Scientist: The target is spore coat protein U from Pseudomonadota, possibly a single domain of it.

Target sequence: MLLSLPQPLRAATDSDTFQVTASVLAACSITANDLNFGNYNPVSGTPLNAATTLEITCTNGAAYEVGLSAGLGAGASVATRFMTNGGNQLAYSLYSDAARTSIWGETAGIDTVSGTGSGALQVLTVYGQIPGGQSVPAGLYTDTVTATITY

Starting binder: SLEYVYDYIMGYIKYPDDDDLDSPEVMEVVALYYAYKNGQISFLEYLKAIAENNGLPFDEEEDEELEEEYEEEFEEQMEKFLEKRRKRKEKKQ

Structure prediction before any mutation:
Amino acid sequence: MLLSLPQPLRAATDSDTFQVTASVLAACSITANDLNFGNYNPVSGTPLNAATTLEITCTNGAAYEVGLSAGLGAGASVATRFMTNGGNQLAYSLYSDAARTSIWGETAGIDTVSGTGSGALQVLTVYGQIPGGQSVPAGLYTDTVTATITY
Amino acid sequence: SLEYVYDYIMGYIKYPDDDDLDSPEVMEVVALYYAYKNGQISFLEYLKAIAENNGLPFDEEEDEELEEEYEEEFEEQMEKFLEKRRKRKEKKQ
Repeated sequence: MLLSLPQPLRAATDSDTFQVTASVLAACSITANDLNFGNYNPVSGTPLNAATTLEITCTNGAAYEVGLSAGLGAGASVATRFMTNGGNQLAYSLYSDAARTSIWGETAGIDTVSGTGSGALQVLTVYGQIPGGQSVPAGLYTDTVTATITY
Repeated sequence: SLEYVYDYIMGYIKYPDDDDLDSPEVMEVVALYYAYKNGQISFLEYLKAIAENNGLPFDEEEDEELEEEYEEEFEEQMEKFLEKRRKRKEKKQ
């Protein structure tokens, strides 16, 4: 029988780590509102301006680009779009700035509008113009433009 | 003048016609407000754009007398209008 003093017990601890991971997906949605120019006077030399909005929601921090198609008018381009009534065409343009100097087109890195999602609703303004002095018959002129968000 | 353009805008947003929430004039007032709200244009540039697009008199030199009081009322009334407009458009869907 050995006579030894009991040693004080000290709590021993051991630890290790594990990683916790998740992947959050980038997601965007877009809603486009109609652009209505109202009444165009073909005898006036004054351009007719109008504006509308695109409503987007993207994951916070997600980069996006918004493009606008050239529309359905025969021979249209993003530089010159056409509303139509039968065989008649009324030229118009869509811009990304209030001064109407930057054509809003569909080619990424060139004439699309870029931004970063906030996780909440963001509203973009589309600026439209019908140049003055276009001699076209009276009637309702229409076009359809597709707004596409790429992320 | 600034006051004339301001009253023009208020005619659409303060006493809105429920049947005309999507007229070209209302759409313009709203779309340019978002450009203002996003910092793309100033309040003065907002008023100038509305005046030019509608053939209203607007003298930029008079606009140096622009008061913060007008801008604060404008934002208050516009946000009230937008809330009402959103609710009315939801009912039409």

Colleague: Every structure and binding effect here is a computer prediction, not a measurement.

Scientist: Does the binder with P24G, Y34L and Q40I outperform the starting design?

Colleague: No, it's predicted to underperform badly. Originally, the binder's Pro24 rests against the target's Asn36, Phe37 and Gly38, and its Tyr34 against target Val123. Binder Gln40 hydrogen-bonds to the target's Ser96 backbone and Tyr127. The variant has no reliable placement. Glycine loses proline's rigid ring and isoleucine cannot make those bonds, but blame can't be assigned to one substitution.

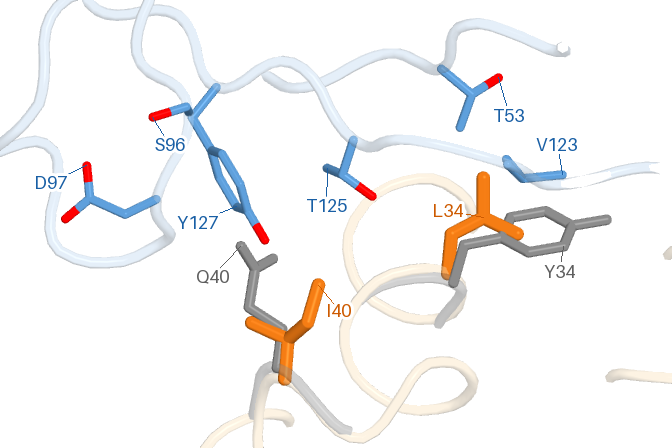
Q40I and Y34L, laid onto the earlier pose near target Ser96, Val123 and Tyr127, with old side chains gray, new ones orange and target residues blue. Only one of the repeated predictions is pictured each time, with dashes for its possible hydrogen bonds; the description keeps to bonds found in a majority of the models.

Scientist: Is the A35E variant a stronger binder?

Colleague: No, it's predicted to be far weaker, with no dependable pose. The binder's Ala35, in helix 2, just grazes target Thr125 and Tyr127. A long, charged glutamate probably can't fit there.

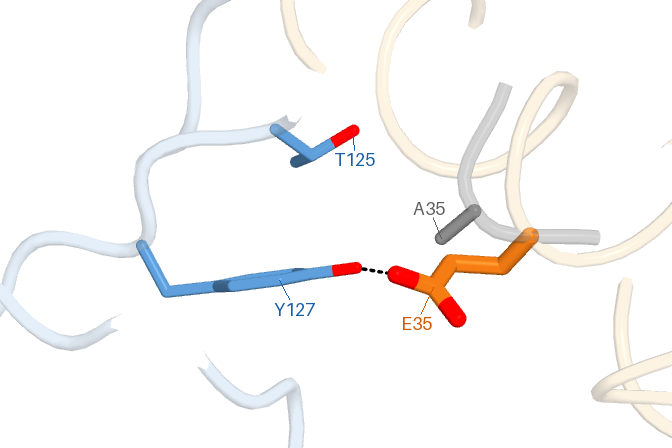
A35E beside target Thr125 and Tyr127.

Scientist: Would I41K hurt how the binder sticks?

Colleague: Yes, it's predicted to hurt greatly. The binder's loop residue Ile41 only brushes target Ala98, yet lysine leaves the docking uncertain. Isoleucine may help hold the loop that carries its neighbor Gln40.

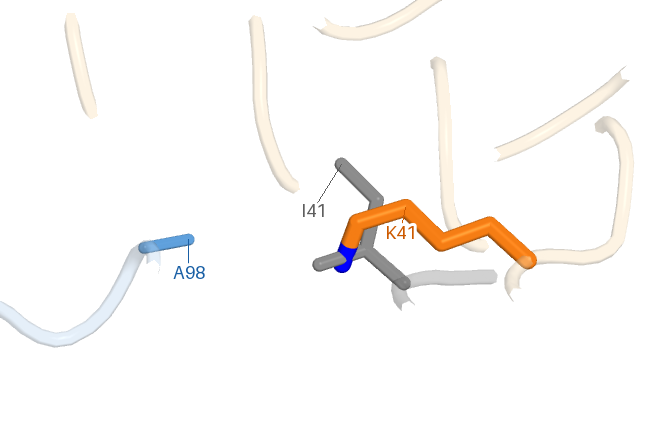
I41K near target Ala98.

Scientist: Do D20L and F81Y undermine what the starting design does well?

Colleague: No, they build on it in the predictions, so this becomes the working design. Binder position 20, in a loop, loses a charge, and position 81, in helix 4, gains a hydroxyl. Neither touches the target steadily before or after, so contacts don't explain the gain.

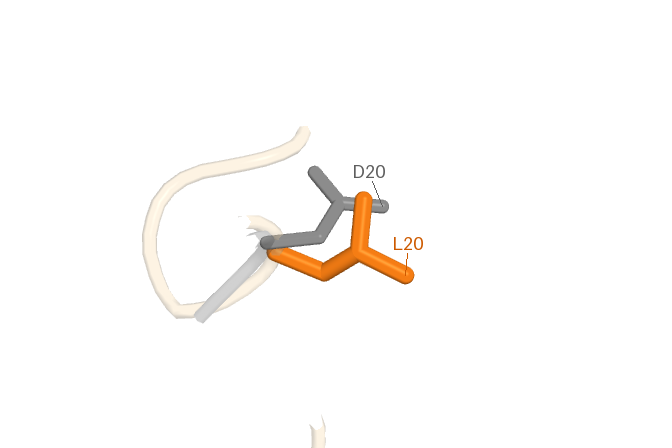
D20L, with no target residue close enough to draw.

Scientist: Does A35S reduce the binder's hold?

Colleague: Yes, the predicted hold is reduced. Serine adds a hydrogen bond to target Tyr127, but binder Gln40 stops packing against that ring. Considering glutamate too, this spot seems to prefer something small and nonpolar.

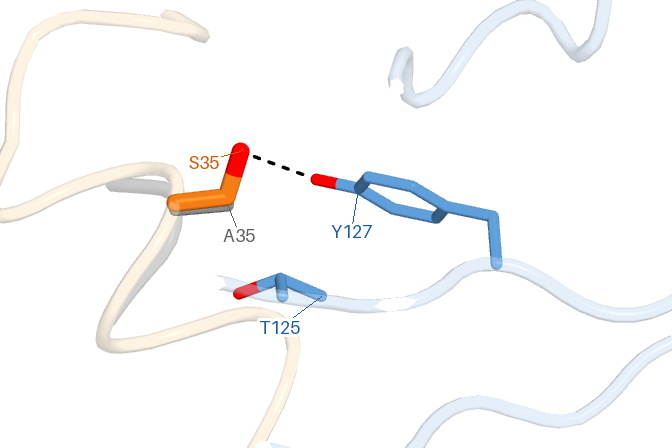
A35S beside target Thr125 and Tyr127.

Scientist: Does N53D outperform the working design?

Colleague: Yes, it's predicted to, and we keep it. In the binder's helix 3, aspartate both hydrogen-bonds to and leans on target Asn49, as asparagine does. Binder Asp22 also gains a backbone hydrogen bond to target Asn36. The carboxylate may be a better acceptor for the Asn49 amide.

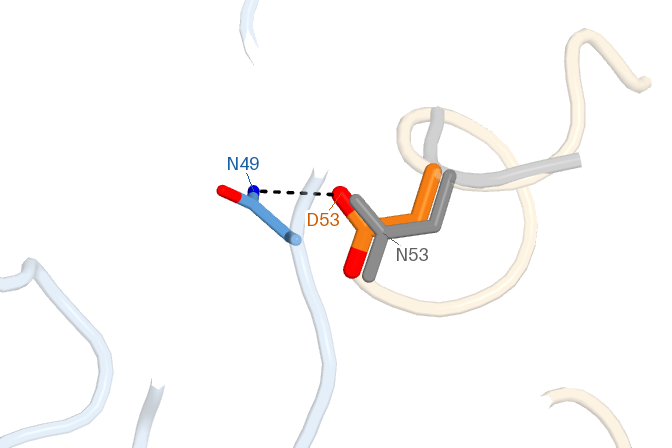
N53D beside target Asn49.

Scientist: Is the variant with P24E and E28V a stronger binder?

Colleague: No, it's computed to be much weaker. Binder Glu24 hydrogen-bonds to the target's Gly38 backbone, but keeps only Asn36 of proline's packing partners. Val28, like the glutamate it replaces, hardly reaches the target. The binder's Asp22 bond disappears, as does packing by its Gln40 and Asp53, suggesting that the pair unsettles the wider interface.

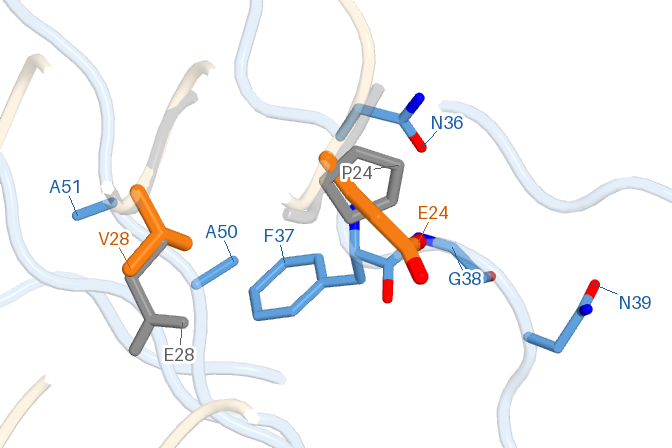
P24E and E28V near target Asn36, Phe37, Gly38, Ala50 and Ala51.

Scientist: Would A49I, E67L and E90A hurt binding?

Colleague: No, they should help, according to the predictions, and all three join the working design. Binder Ile49, in helix 3, now skims target Ala98, while positions 67 and 90 in helix 4 make no lasting contact. Each substitution adds hydrophobic character, but that faint touch hardly explains the gain, and none can take sole credit.

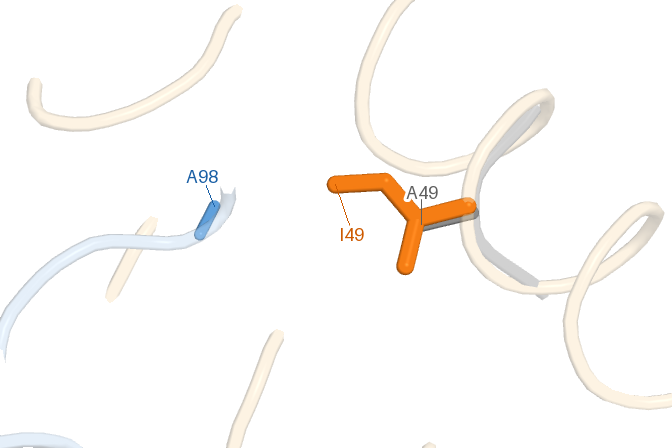
A49I near target Ala98.

Scientist: Do E83A, K84F and K92R undermine the working design?

Colleague: No, the variant is predicted to keep pace, so the working design stays. All three lie in the binder's helix 4, with no steady target contact either way.

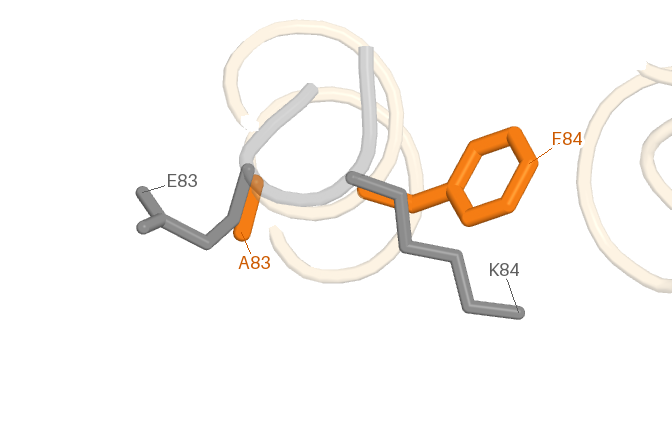
E83A and K84F, with no target residue within drawing range.

Scientist: Do D7E, L44H and Q77E reduce the hold?

Colleague: No, the modelled hold is about the same, and they aren't kept. These positions in binder helices 1, 3 and 4 don't engage the target before or after.

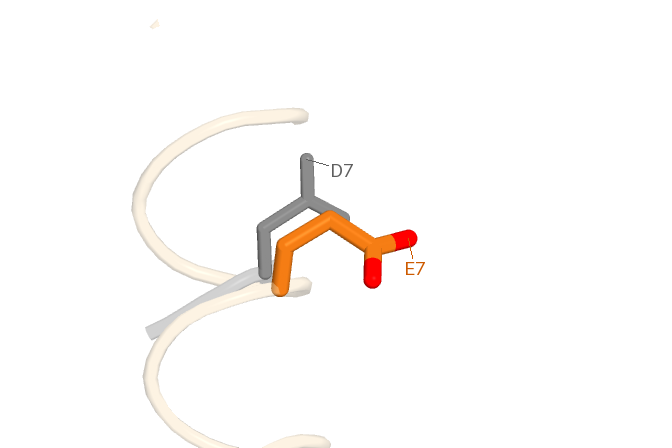
D7E, with no target residue nearby.

Scientist: Does D18P outperform the working design?

Colleague: No, they're predicted to perform alike, so Asp18 stays. This binder loop position is off the interface and apparently tolerates proline's stiffness.

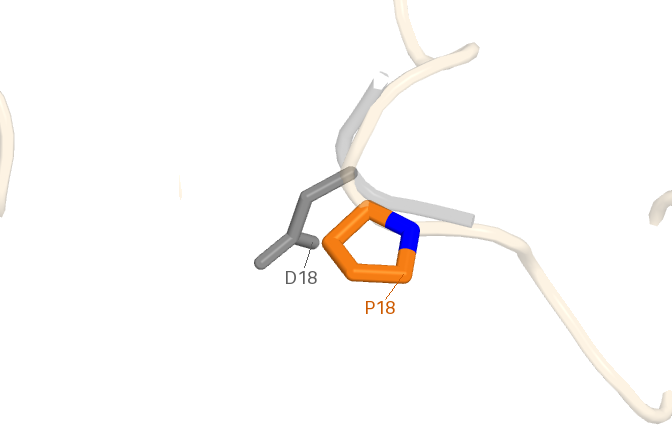
D18P, too far from the target for its residues to be drawn.

Scientist: Is the variant with Y4A, V30I and D53N a stronger binder?

Colleague: No, it's predicted to be weaker. Binder positions 4 and 30 make no stable target contact, and Asn53 keeps the same contacts with target Asn49. Undoing the helpful N53D is a plausible cause, though losing Tyr4's ring from helix 1 could matter too.

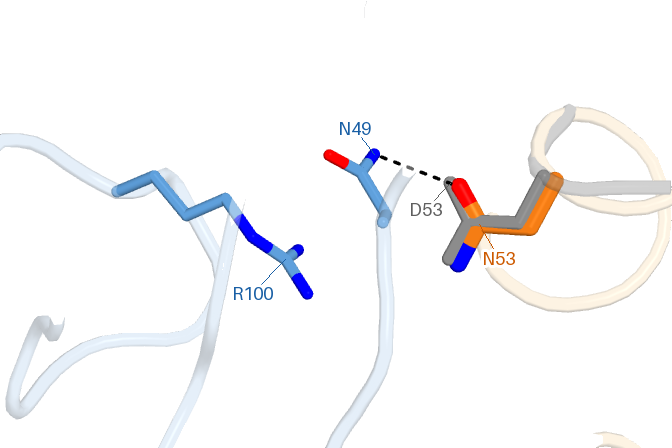
D53N near target Asn49 and Arg100.

Scientist: Would Y8F and V30I hurt binding?

Colleague: No, the predictions show no real effect, and the working design stands. Neither conservative substitution engages the target. Binder Met27 loses its packing against target Thr52, apparently at little cost.

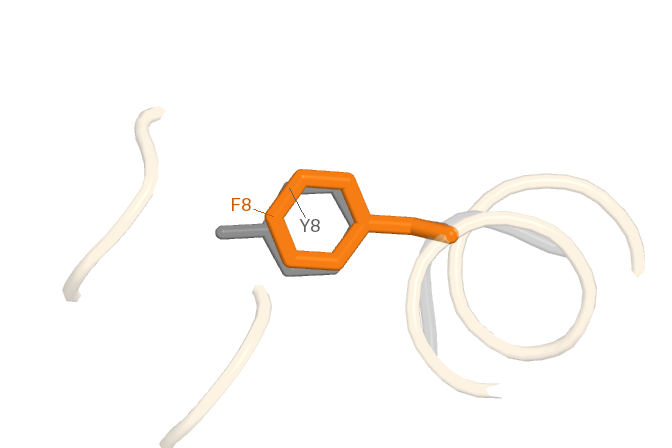
Y8F, with no target residue close by.

Scientist: Do A31V and I49M undermine the working design?

Colleague: Yes, severely in the predictions, which no longer place the binder with confidence. Its Ala31 nestles against target Ala51 and Thr52, with a backbone hydrogen bond to Thr125, whereas its Ile49 is peripheral. I suspect branched valine crowds that close fit, although I49M isn't ruled out.

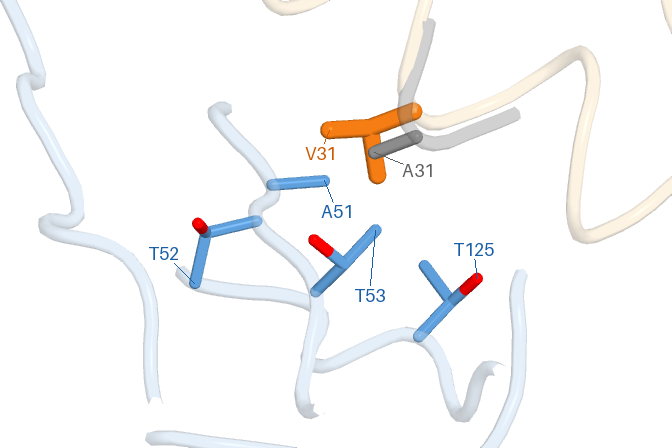
A31V among target Ala51, Thr52, Thr53 and Thr125.

Scientist: Do P24S and L32F reduce the hold?

Colleague: Yes, the predicted hold drops sharply. Binder Ser24 keeps target Asn36 but loses Phe37 and Gly38. Binder Phe32 retains leucine's contact with target Tyr127 and adds Ala51, while binder Tyr34 and Ala35 gain packing on target Thr53 and Tyr127, respectively. Perhaps those gains can't replace proline's fit, or the larger ring shifts helix 2 unfavorably.

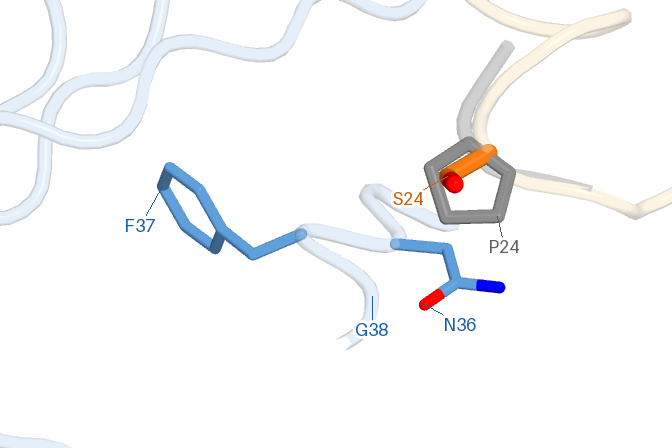
P24S beside target Asn36, Phe37 and Gly38.

Scientist: Does the variant with M27R, E28Y and Y34I outperform the working design?

Colleague: No, it's predicted to fall far short. Binder Arg27 trades packing on target Thr52 for a hydrogen bond to the Asp34 backbone. Binder Tyr28 lies across target Asn49, Ala50 and Ala51 and bonds to Arg100, while binder Ile34 touches target Thr53 as well as Val123. But the working design's hydrogen bond from the Ala35 backbone to target Thr125 is lost. The reshaped side chains may keep helix 2 from seating closely.

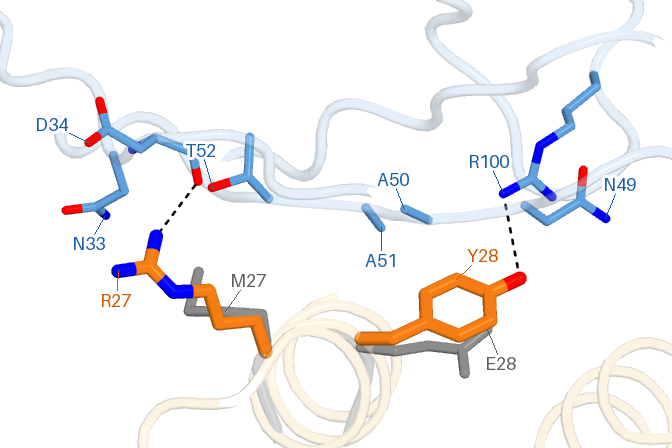
E28Y and M27R near target Asp34, Asn49, Ala51, Thr52 and Arg100.

Scientist: Is the variant with Q40E and D53N a stronger binder?

Colleague: No, its predicted binding is weaker. Binder Glu40 keeps target Tyr127, but its other hydrogen bond moves from the Ser96 backbone to that of Ala98, perhaps because glutamate lacks glutamine's donor group. Binder Asn53 still meets target Asn49, and binder Ala35 loses its bond to target Thr125. Since N53D helps on its own, its reversal could account for the decline.

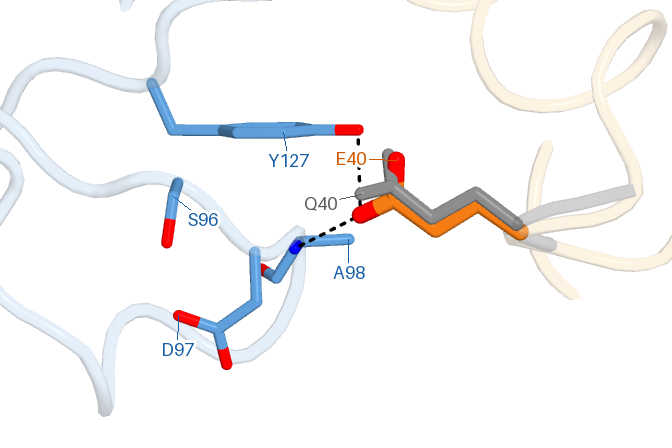
Q40E near target Ser96, Asp97, Ala98 and Tyr127.

Scientist: Would E28D hurt binding?

Colleague: Yes, it's predicted to hurt. Binder Glu28 only grazes target Ala51, and aspartate just brushes Ala50 and Ala51, but binder Asp53 loses its packing on target Asn49. The charge is unchanged, so the shorter side chain or aspartate's poorer fit to helices may be responsible.

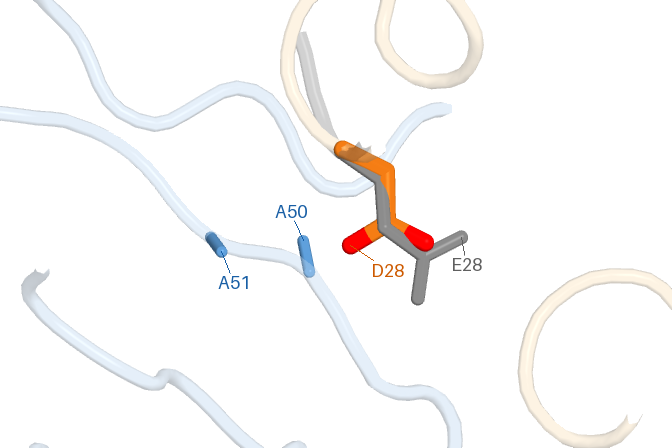
E28D near target Ala50 and Ala51.

Scientist: Which design is best overall?

Colleague: The one carrying D20L, A49I, N53D, E67L, F81Y and E90A. It's predicted to bind far better than the start, with a confidently modelled interface.

Final binder: SLEYVYDYIMGYIKYPDDDLLDSPEVMEVVALYYAYKNGQISFLEYLKIIAEDNGLPFDEEEDEELLEEYEEEFEEQMEKYLEKRRKRKAKKQ

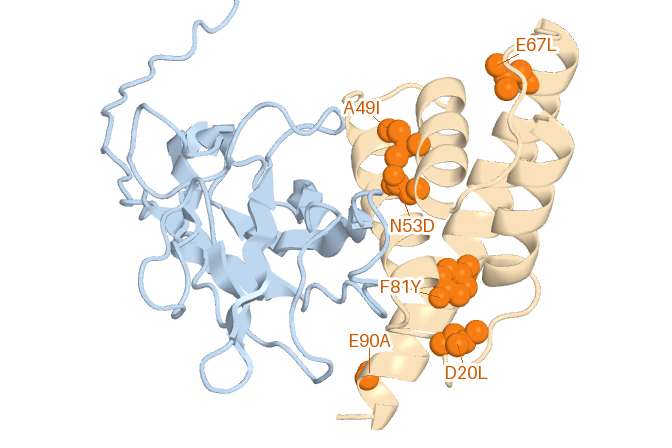
The final complex, with the target pale blue, the binder pale orange and side chains that differ from the start as orange spheres.

Scientist: What does this target want from a binder?

Colleague: The predictions favor a helix lying snugly on the target's strands, with small binder residues Ala31 and Ala35 letting its backbone reach target Thr125. Around them, binder Pro24 fits the target's Asn36 to Gly38 loop, and binder Met27, Leu32 and Tyr34 offer nonpolar surfaces to target Thr52, Tyr127 and Val123, respectively. The Met27 contact seems dispensable.

The favored polar anchors are the binder's amides Asn38, for the target's Val123 backbone, and Gln40, for its Ser96 backbone and Tyr127, plus an aspartate at binder position 53 for target Asn49.

The predictions argue against serine or glutamate at binder position 35, lysine at 41 and aspartate at 28. Replacing Pro24 or enlarging Ala31 also looks risky, though those substitutions only appear alongside others. Extra contacts seem to offer little when they disturb the existing fit.